# Redesigning a minibinder for a phage tail assembly chaperone

The binder covers a mostly helical surface of a phage tail assembly chaperone from Acinetobacter tandoii. One of its helices lies along a target helix rich in charged residues, while another rests on a patch of aromatic and aliphatic side chains bordered by loops. Every structure and outcome here is computed, and none is measured.

Target sequence: MNTANAIALPNLASLFLAAADNREIETHEIEGLGKVGIKKLSIAARDEWVASEKHSTICLLQNAVCDPDTGSLVLKEIELERLKELPTTIVDSLIEKIFKHNGMKTVKDLREEQQSEELKNSKADQS

Starting binder, 64 residues: MSAFEIAYEVFLKYKEAKKKGKVNKKVIFNFIEEVIKKAPDDDYDKMKAAYILQQLIENDLRAQ

All mutations are in the binder. Each variant is built on and compared with the reference, the best design up to that point.

## 1. Does predicted binding go up, down or stay flat with Phe29 to Gln, Ile36 to Tyr, Lys48 to Arg and Tyr51 to Val?

Down, sharply, and no reliable complex emerges. In the reference, Lys48 hydrogen-bonds to the backbone of target Trp49, Val50 and Ser52, while Tyr51 lies against target Arg46, Trp49, Val50 and Met104. Valine may be too small for that patch, but any of the four mutations could contribute.

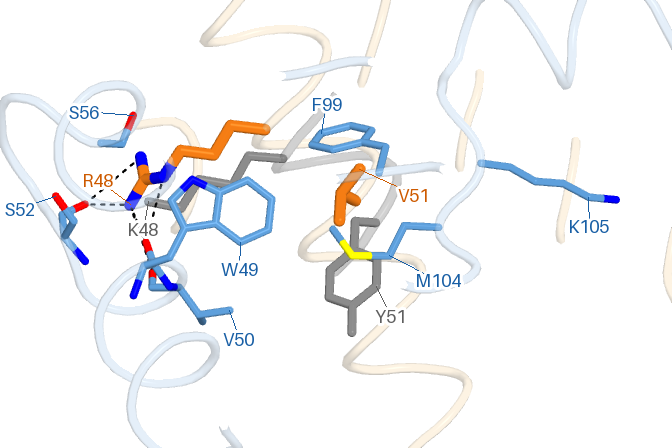
Lys48 to Arg and Tyr51 to Val near target Trp49, Val50 and Met104, with old side chains gray, new ones orange and target residues blue. Dashes in these pictures mark polar contacts in a single prediction; the description keeps to bonds found in a majority of the models.

## 2. Would Ile36 to Trp, Tyr44 to Arg and Ala50 to Leu be a step backward in the model?

Yes, predicted binding worsens greatly, and the binder's position becomes uncertain. Ile36 sits against target Val107, Ala50 grazes target Leu110, and Tyr44 hydrogen-bonds to target Asp92. Larger residues at 36 and 50 may crowd the interface.

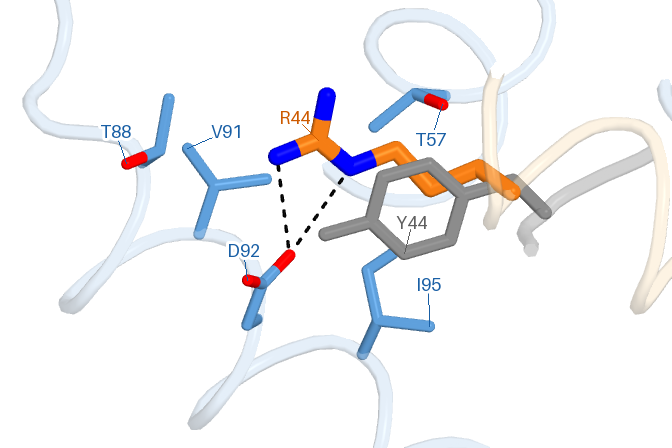
Tyr44 to Arg beside target Thr57, Asp92 and Ile95.

## 3. Are Ser2 to Thr, Ile36 to Thr, Ala50 to Val and Tyr51 to Met neutral for predicted binding?

No, they are highly detrimental, leaving no trustworthy pose. Ser2 only brushes target Glu53. Likelier causes are a more polar residue facing target Val107, extra bulk at 50 or the missing ring at 51.

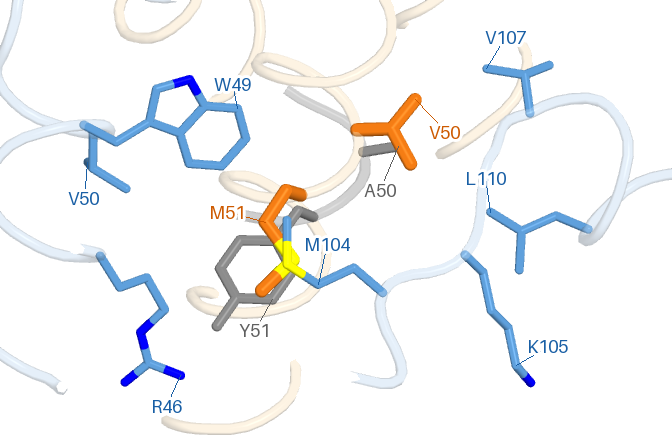
Tyr51 to Met and Ala50 to Val near target Trp49, Met104 and Leu110.

## 4. Does predicted binding rise after Glu33 to Tyr, Lys46 to Glu, Lys48 to Glu and Gln54 to Leu?

No, it falls steeply, and the model cannot place the binder with confidence. Tyrosine cannot keep Glu33's salt bridge to target Arg111, and glutamate cannot donate Lys48's hydrogen bonds. These losses plausibly matter more than the changes at 46 and 54, which hardly reach the target.

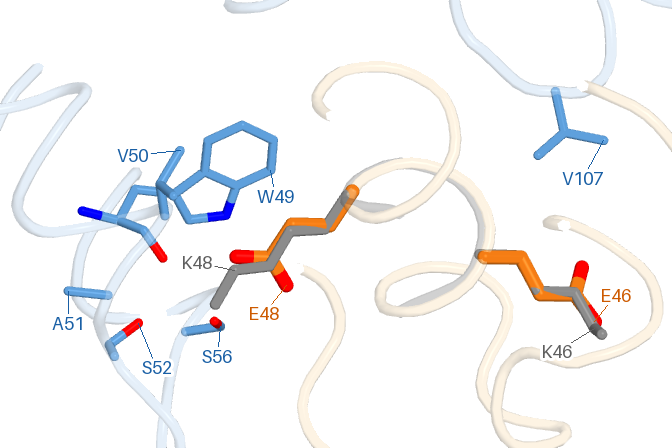
Lys48 to Glu and Lys46 to Glu, laid onto the reference pose, near target Trp49, Ser52 and Val107.

## 5. Up, down or flat: what is predicted for Phe29 to Gln alone?

Flat, so the reference stays. Phenylalanine rests on target Glu113, Gln114 and Glu117, which glutamine only skims. The ring apparently offers little net advantage, and this mutation alone does not explain variant 1.

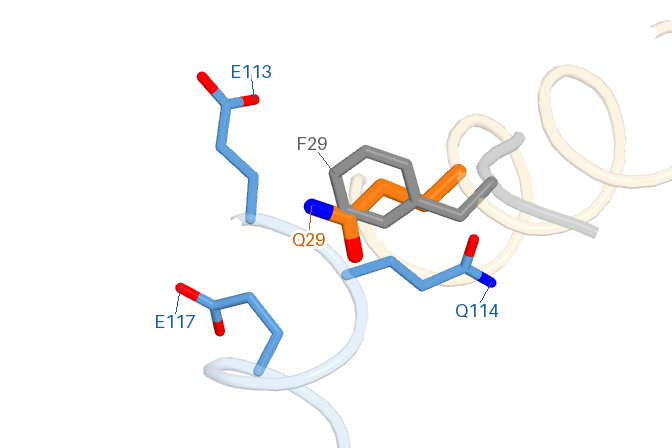
Phe29 to Gln facing target Glu113, Gln114 and Glu117.

## 6. Would Phe29 to Leu set predicted binding back?

No, it is a large step forward and becomes the reference. Leucine covers the same target residues, and may fit their carbon stems better than a rigid ring or a polar amide does. Binder Glu33 also settles against target Gln114, although Lys48 loses its hydrogen bond to the backbone of target Val50.

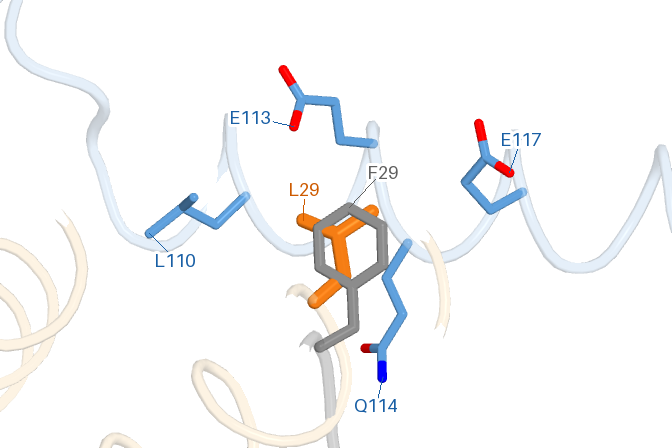
Phe29 to Leu among target Leu110, Glu113, Gln114 and Glu117.

## 7. Is Glu33 to Pro a neutral change in the model?

No, it is severely detrimental, with no dependable pose. Proline removes the charge that pairs with target Arg111 and probably distorts the binder's second helix too.

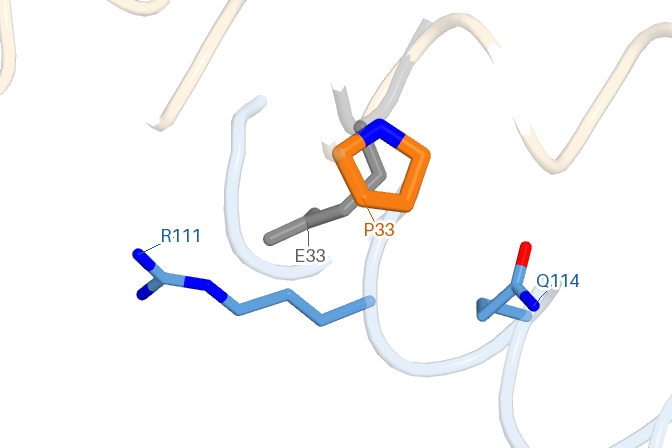
Glu33 to Pro near target Arg111 and Gln114.

## 8. Does computed binding rise after Glu33 to Arg?

No, it falls a long way. Arginine still lies against target Gln114, but trades the salt bridge with target Arg111 for one with target Glu118. Extra hydrogen bonds from binder Lys48 do not compensate, suggesting that the original pairing is especially valuable.

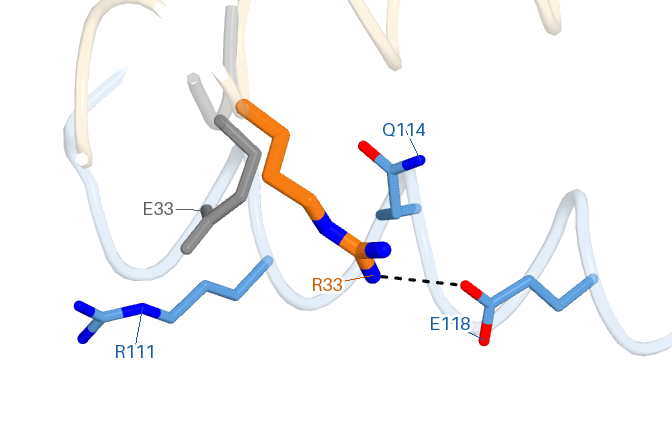
Glu33 to Arg with target Arg111, Gln114 and Glu118.

## 9. Which way does predicted binding move with Lys26 to Arg, Leu29 to Glu, Asn30 to Arg and Gln54 to Arg?

Far down, and the docking is unresolved. In the reference, Lys26 pairs with target Glu118 and Asn30 hydrogen-bonds to target Gln114. One suspect among the four mutations is Glu29, which would put a negative charge beside target Glu113 and Glu117.

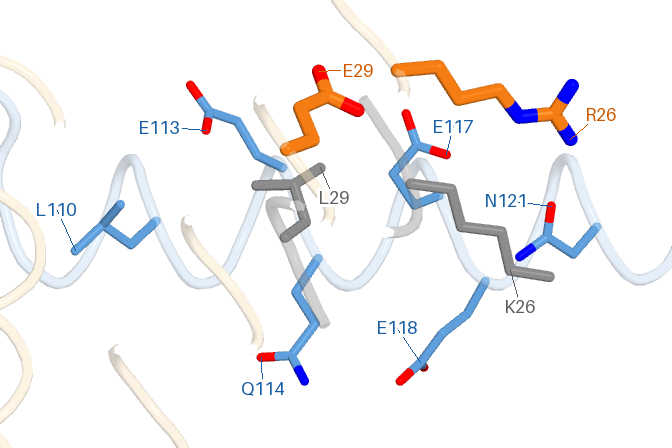
Leu29 to Glu and Lys26 to Arg along target Glu113, Glu117 and Glu118.

## 10. Would Lys26 to Leu, Asp43 to Leu and Asn59 to Glu be a predicted step backward?

No, a step forward, and all three pass into the new reference. Leu26 gives up a salt bridge but spreads across target Glu117, Glu118 and Asn121. Leu43 nestles against target Val107, which aspartate scarcely reached, while position 59 makes no lasting contact. Added nonpolar packing may explain the gain, though neither leucine is tested alone.

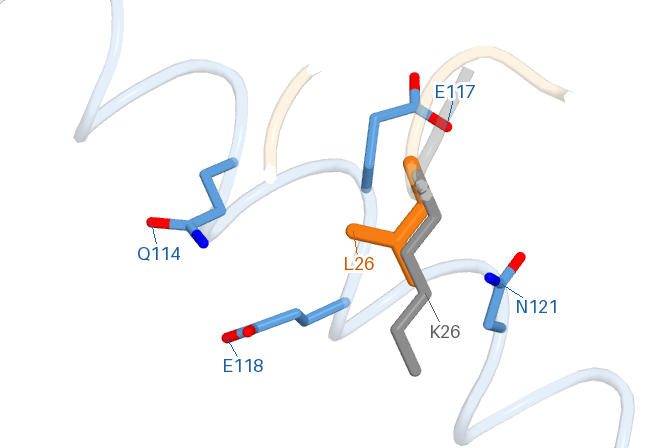
Lys26 to Leu beside target Glu117, Glu118 and Asn121.

## 11. Are Leu29 to Glu, Asn30 to Gly, Tyr44 to Ile and Tyr51 to Phe neutral in the prediction?

No, they do great harm. Glu29 sits near the like charge of target Glu113. Hydrogen bonds to target Gln114, Asp92 and Arg46 vanish from positions 30, 44 and 51 respectively. Ile44 shifts toward target Trp49 and Ser56, and Phe51 no longer reaches target Met104. The blame may be shared.

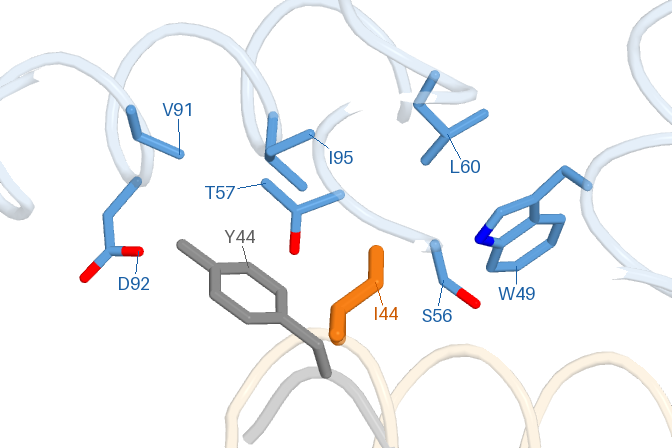
Tyr44 to Ile among target Trp49, Ser56, Asp92 and Ile95.

## 12. Is binding expected to rise after Leu43 to Val, Tyr44 to Phe and Ala50 to Phe?

No, it drops heavily. Val43 loses target Val107, and Phe44 touches target Asp92 without a hydrogen bond. Phe50 gains target Lys105, Thr106 and Leu110, but binder Leu26 and Glu33 lose some packing, hinting that the added bulk displaces their helix.

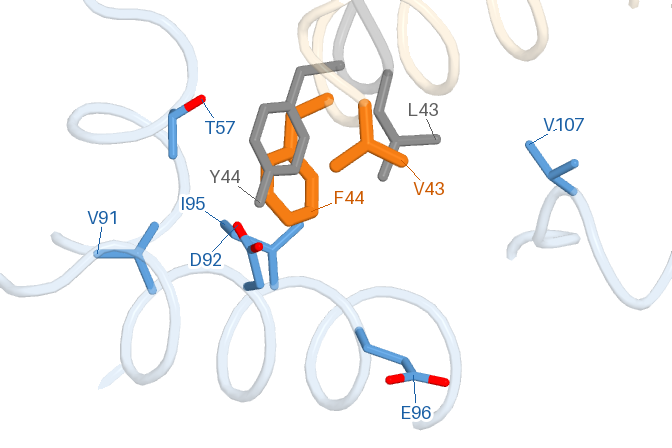
Tyr44 to Phe and Leu43 to Val near target Asp92, Ile95 and Val107.

## 13. Does Glu59 to Ala send predicted binding up, down or neither?

Neither, and Glu59 stays. Both side chains lack a persistent target contact, so the gain in variant 10 probably owes more to its leucines.

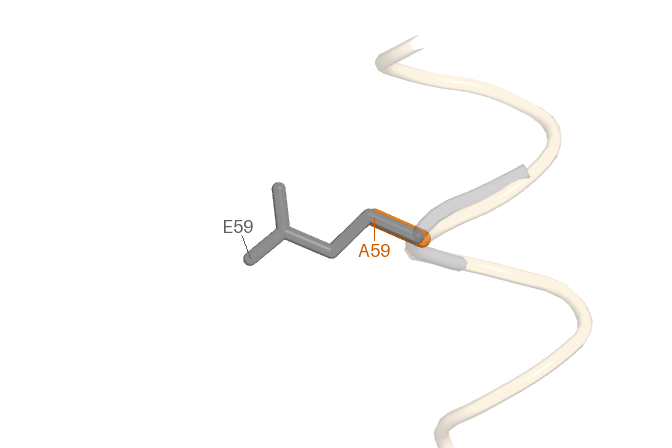
Glu59 to Ala, with no target residue close enough to draw.

## 14. Would Leu26 to Tyr, Ala50 to Leu and Tyr51 to Phe be a setback in the model?

Yes, predicted binding worsens drastically, with no convincing arrangement of the chains. Position 51 loses the hydroxyl that bonds to target Arg46, and larger residues at 26 and 50 may fit poorly. Their effects cannot be separated.

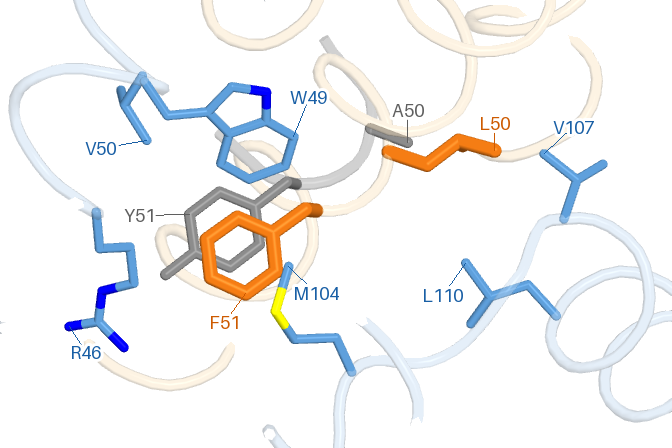
Tyr51 to Phe and Ala50 to Leu near target Arg46, Met104 and Leu110.

## 15. Is Asn30 to Asp neutral as far as predicted binding goes?

Yes, about neutral, and Asn30 is retained. Aspartate keeps the hydrogen bond to target Gln114. Its closeness to the negative charge of target Glu118 seems to cost little overall.

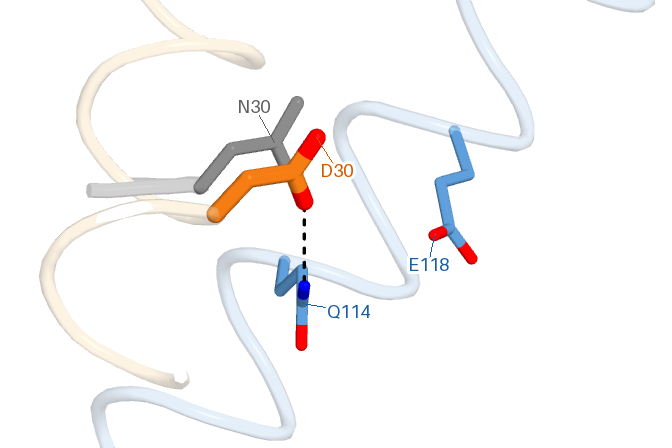
Asn30 to Asp beside target Gln114 and Glu118.

## 16. Does modelled binding rise after Leu26 to Val, Asn30 to Gly and Lys48 to Glu?

No, it plunges, and no binding mode is clear. Valine has less reach than leucine, glycine drops the side chain that bonds to target Gln114, and glutamate would probably repel the backbone oxygens of target Trp49 and Ser52. Each could contribute.

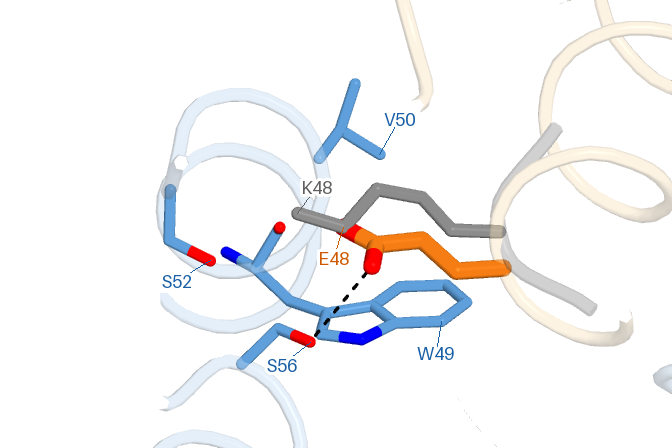
Lys48 to Glu near target Trp49, Val50, Ser52 and Ser56.

## 17. Up, down or flat: what is predicted for Tyr44 to Gly, Asp45 to Ala, Met47 to Ser and Tyr51 to Trp?

Up, and all four are kept. Trp51 covers target Arg46, Trp49, Val50 and Met104 without tyrosine's hydrogen bond. Gly44 barely meets the target, Ser47 keeps target Phe99 but loses Thr106, and position 45 has no steady contact. Binder Leu43 now also reaches target Asp92 and Glu96. Smaller neighbours may let the broad tryptophan ring and Leu43 seat better, but no mutation can be credited alone.

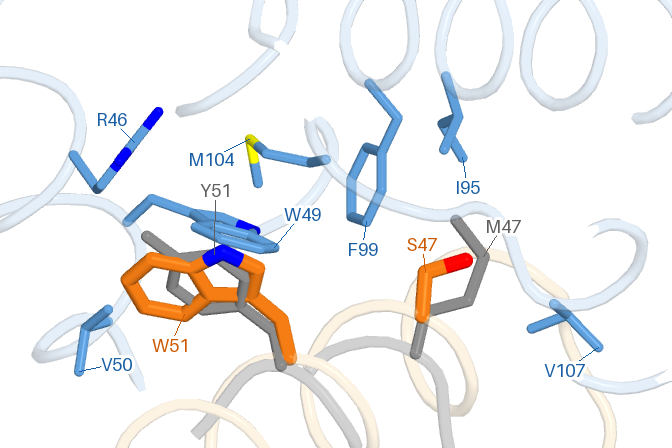
Tyr51 to Trp and Met47 to Ser among target Arg46, Trp49, Phe99 and Met104.

## What does this target want from a binder?

Variant 17 is the best design overall, with a confidently modelled interface and much better predicted binding than the start.

Its sequence: MSAFEIAYEVFLKYKEAKKKGKVNKLVILNFIEEVIKKAPDDLGAKSKAAWILQQLIEEDLRAQ

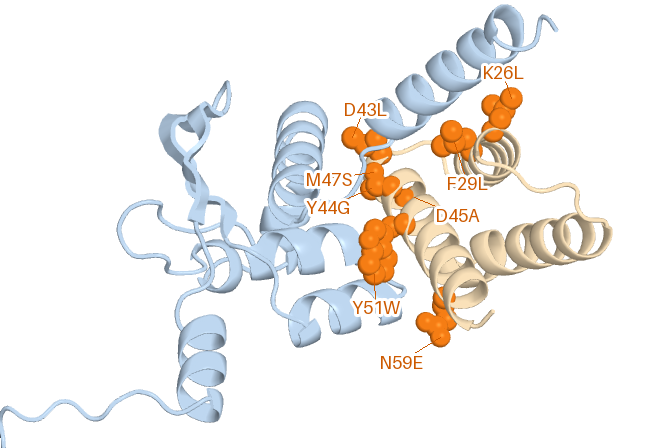
The final complex, with the target pale blue, the binder pale orange and side chains that differ from the start as orange spheres.

On the binder's second helix, the predictions favor leucine at 29 and an acid at 33 facing target Arg111, the best-supported preferences. They also favor Leu26 against target Glu117 and Glu118, and a hydrogen-bonding residue at 30 for target Gln114. Binder Lys25 pairs with target Glu117, while Ile32 and Ile36 cover target Leu110 and Val107.

On the third helix, they favor Leu43 against target Val107, Lys48 donating hydrogen bonds to the target backbone around Trp49, and a large aromatic at 51, with tryptophan accompanied by small residues at 44 and 47.

The predictions argue against proline or arginine at 33. Acids at 29 or 48, replacements for Ile36, anything larger than alanine at 50, and valine, methionine or phenylalanine at 51 also look risky, though these appear only alongside other mutations.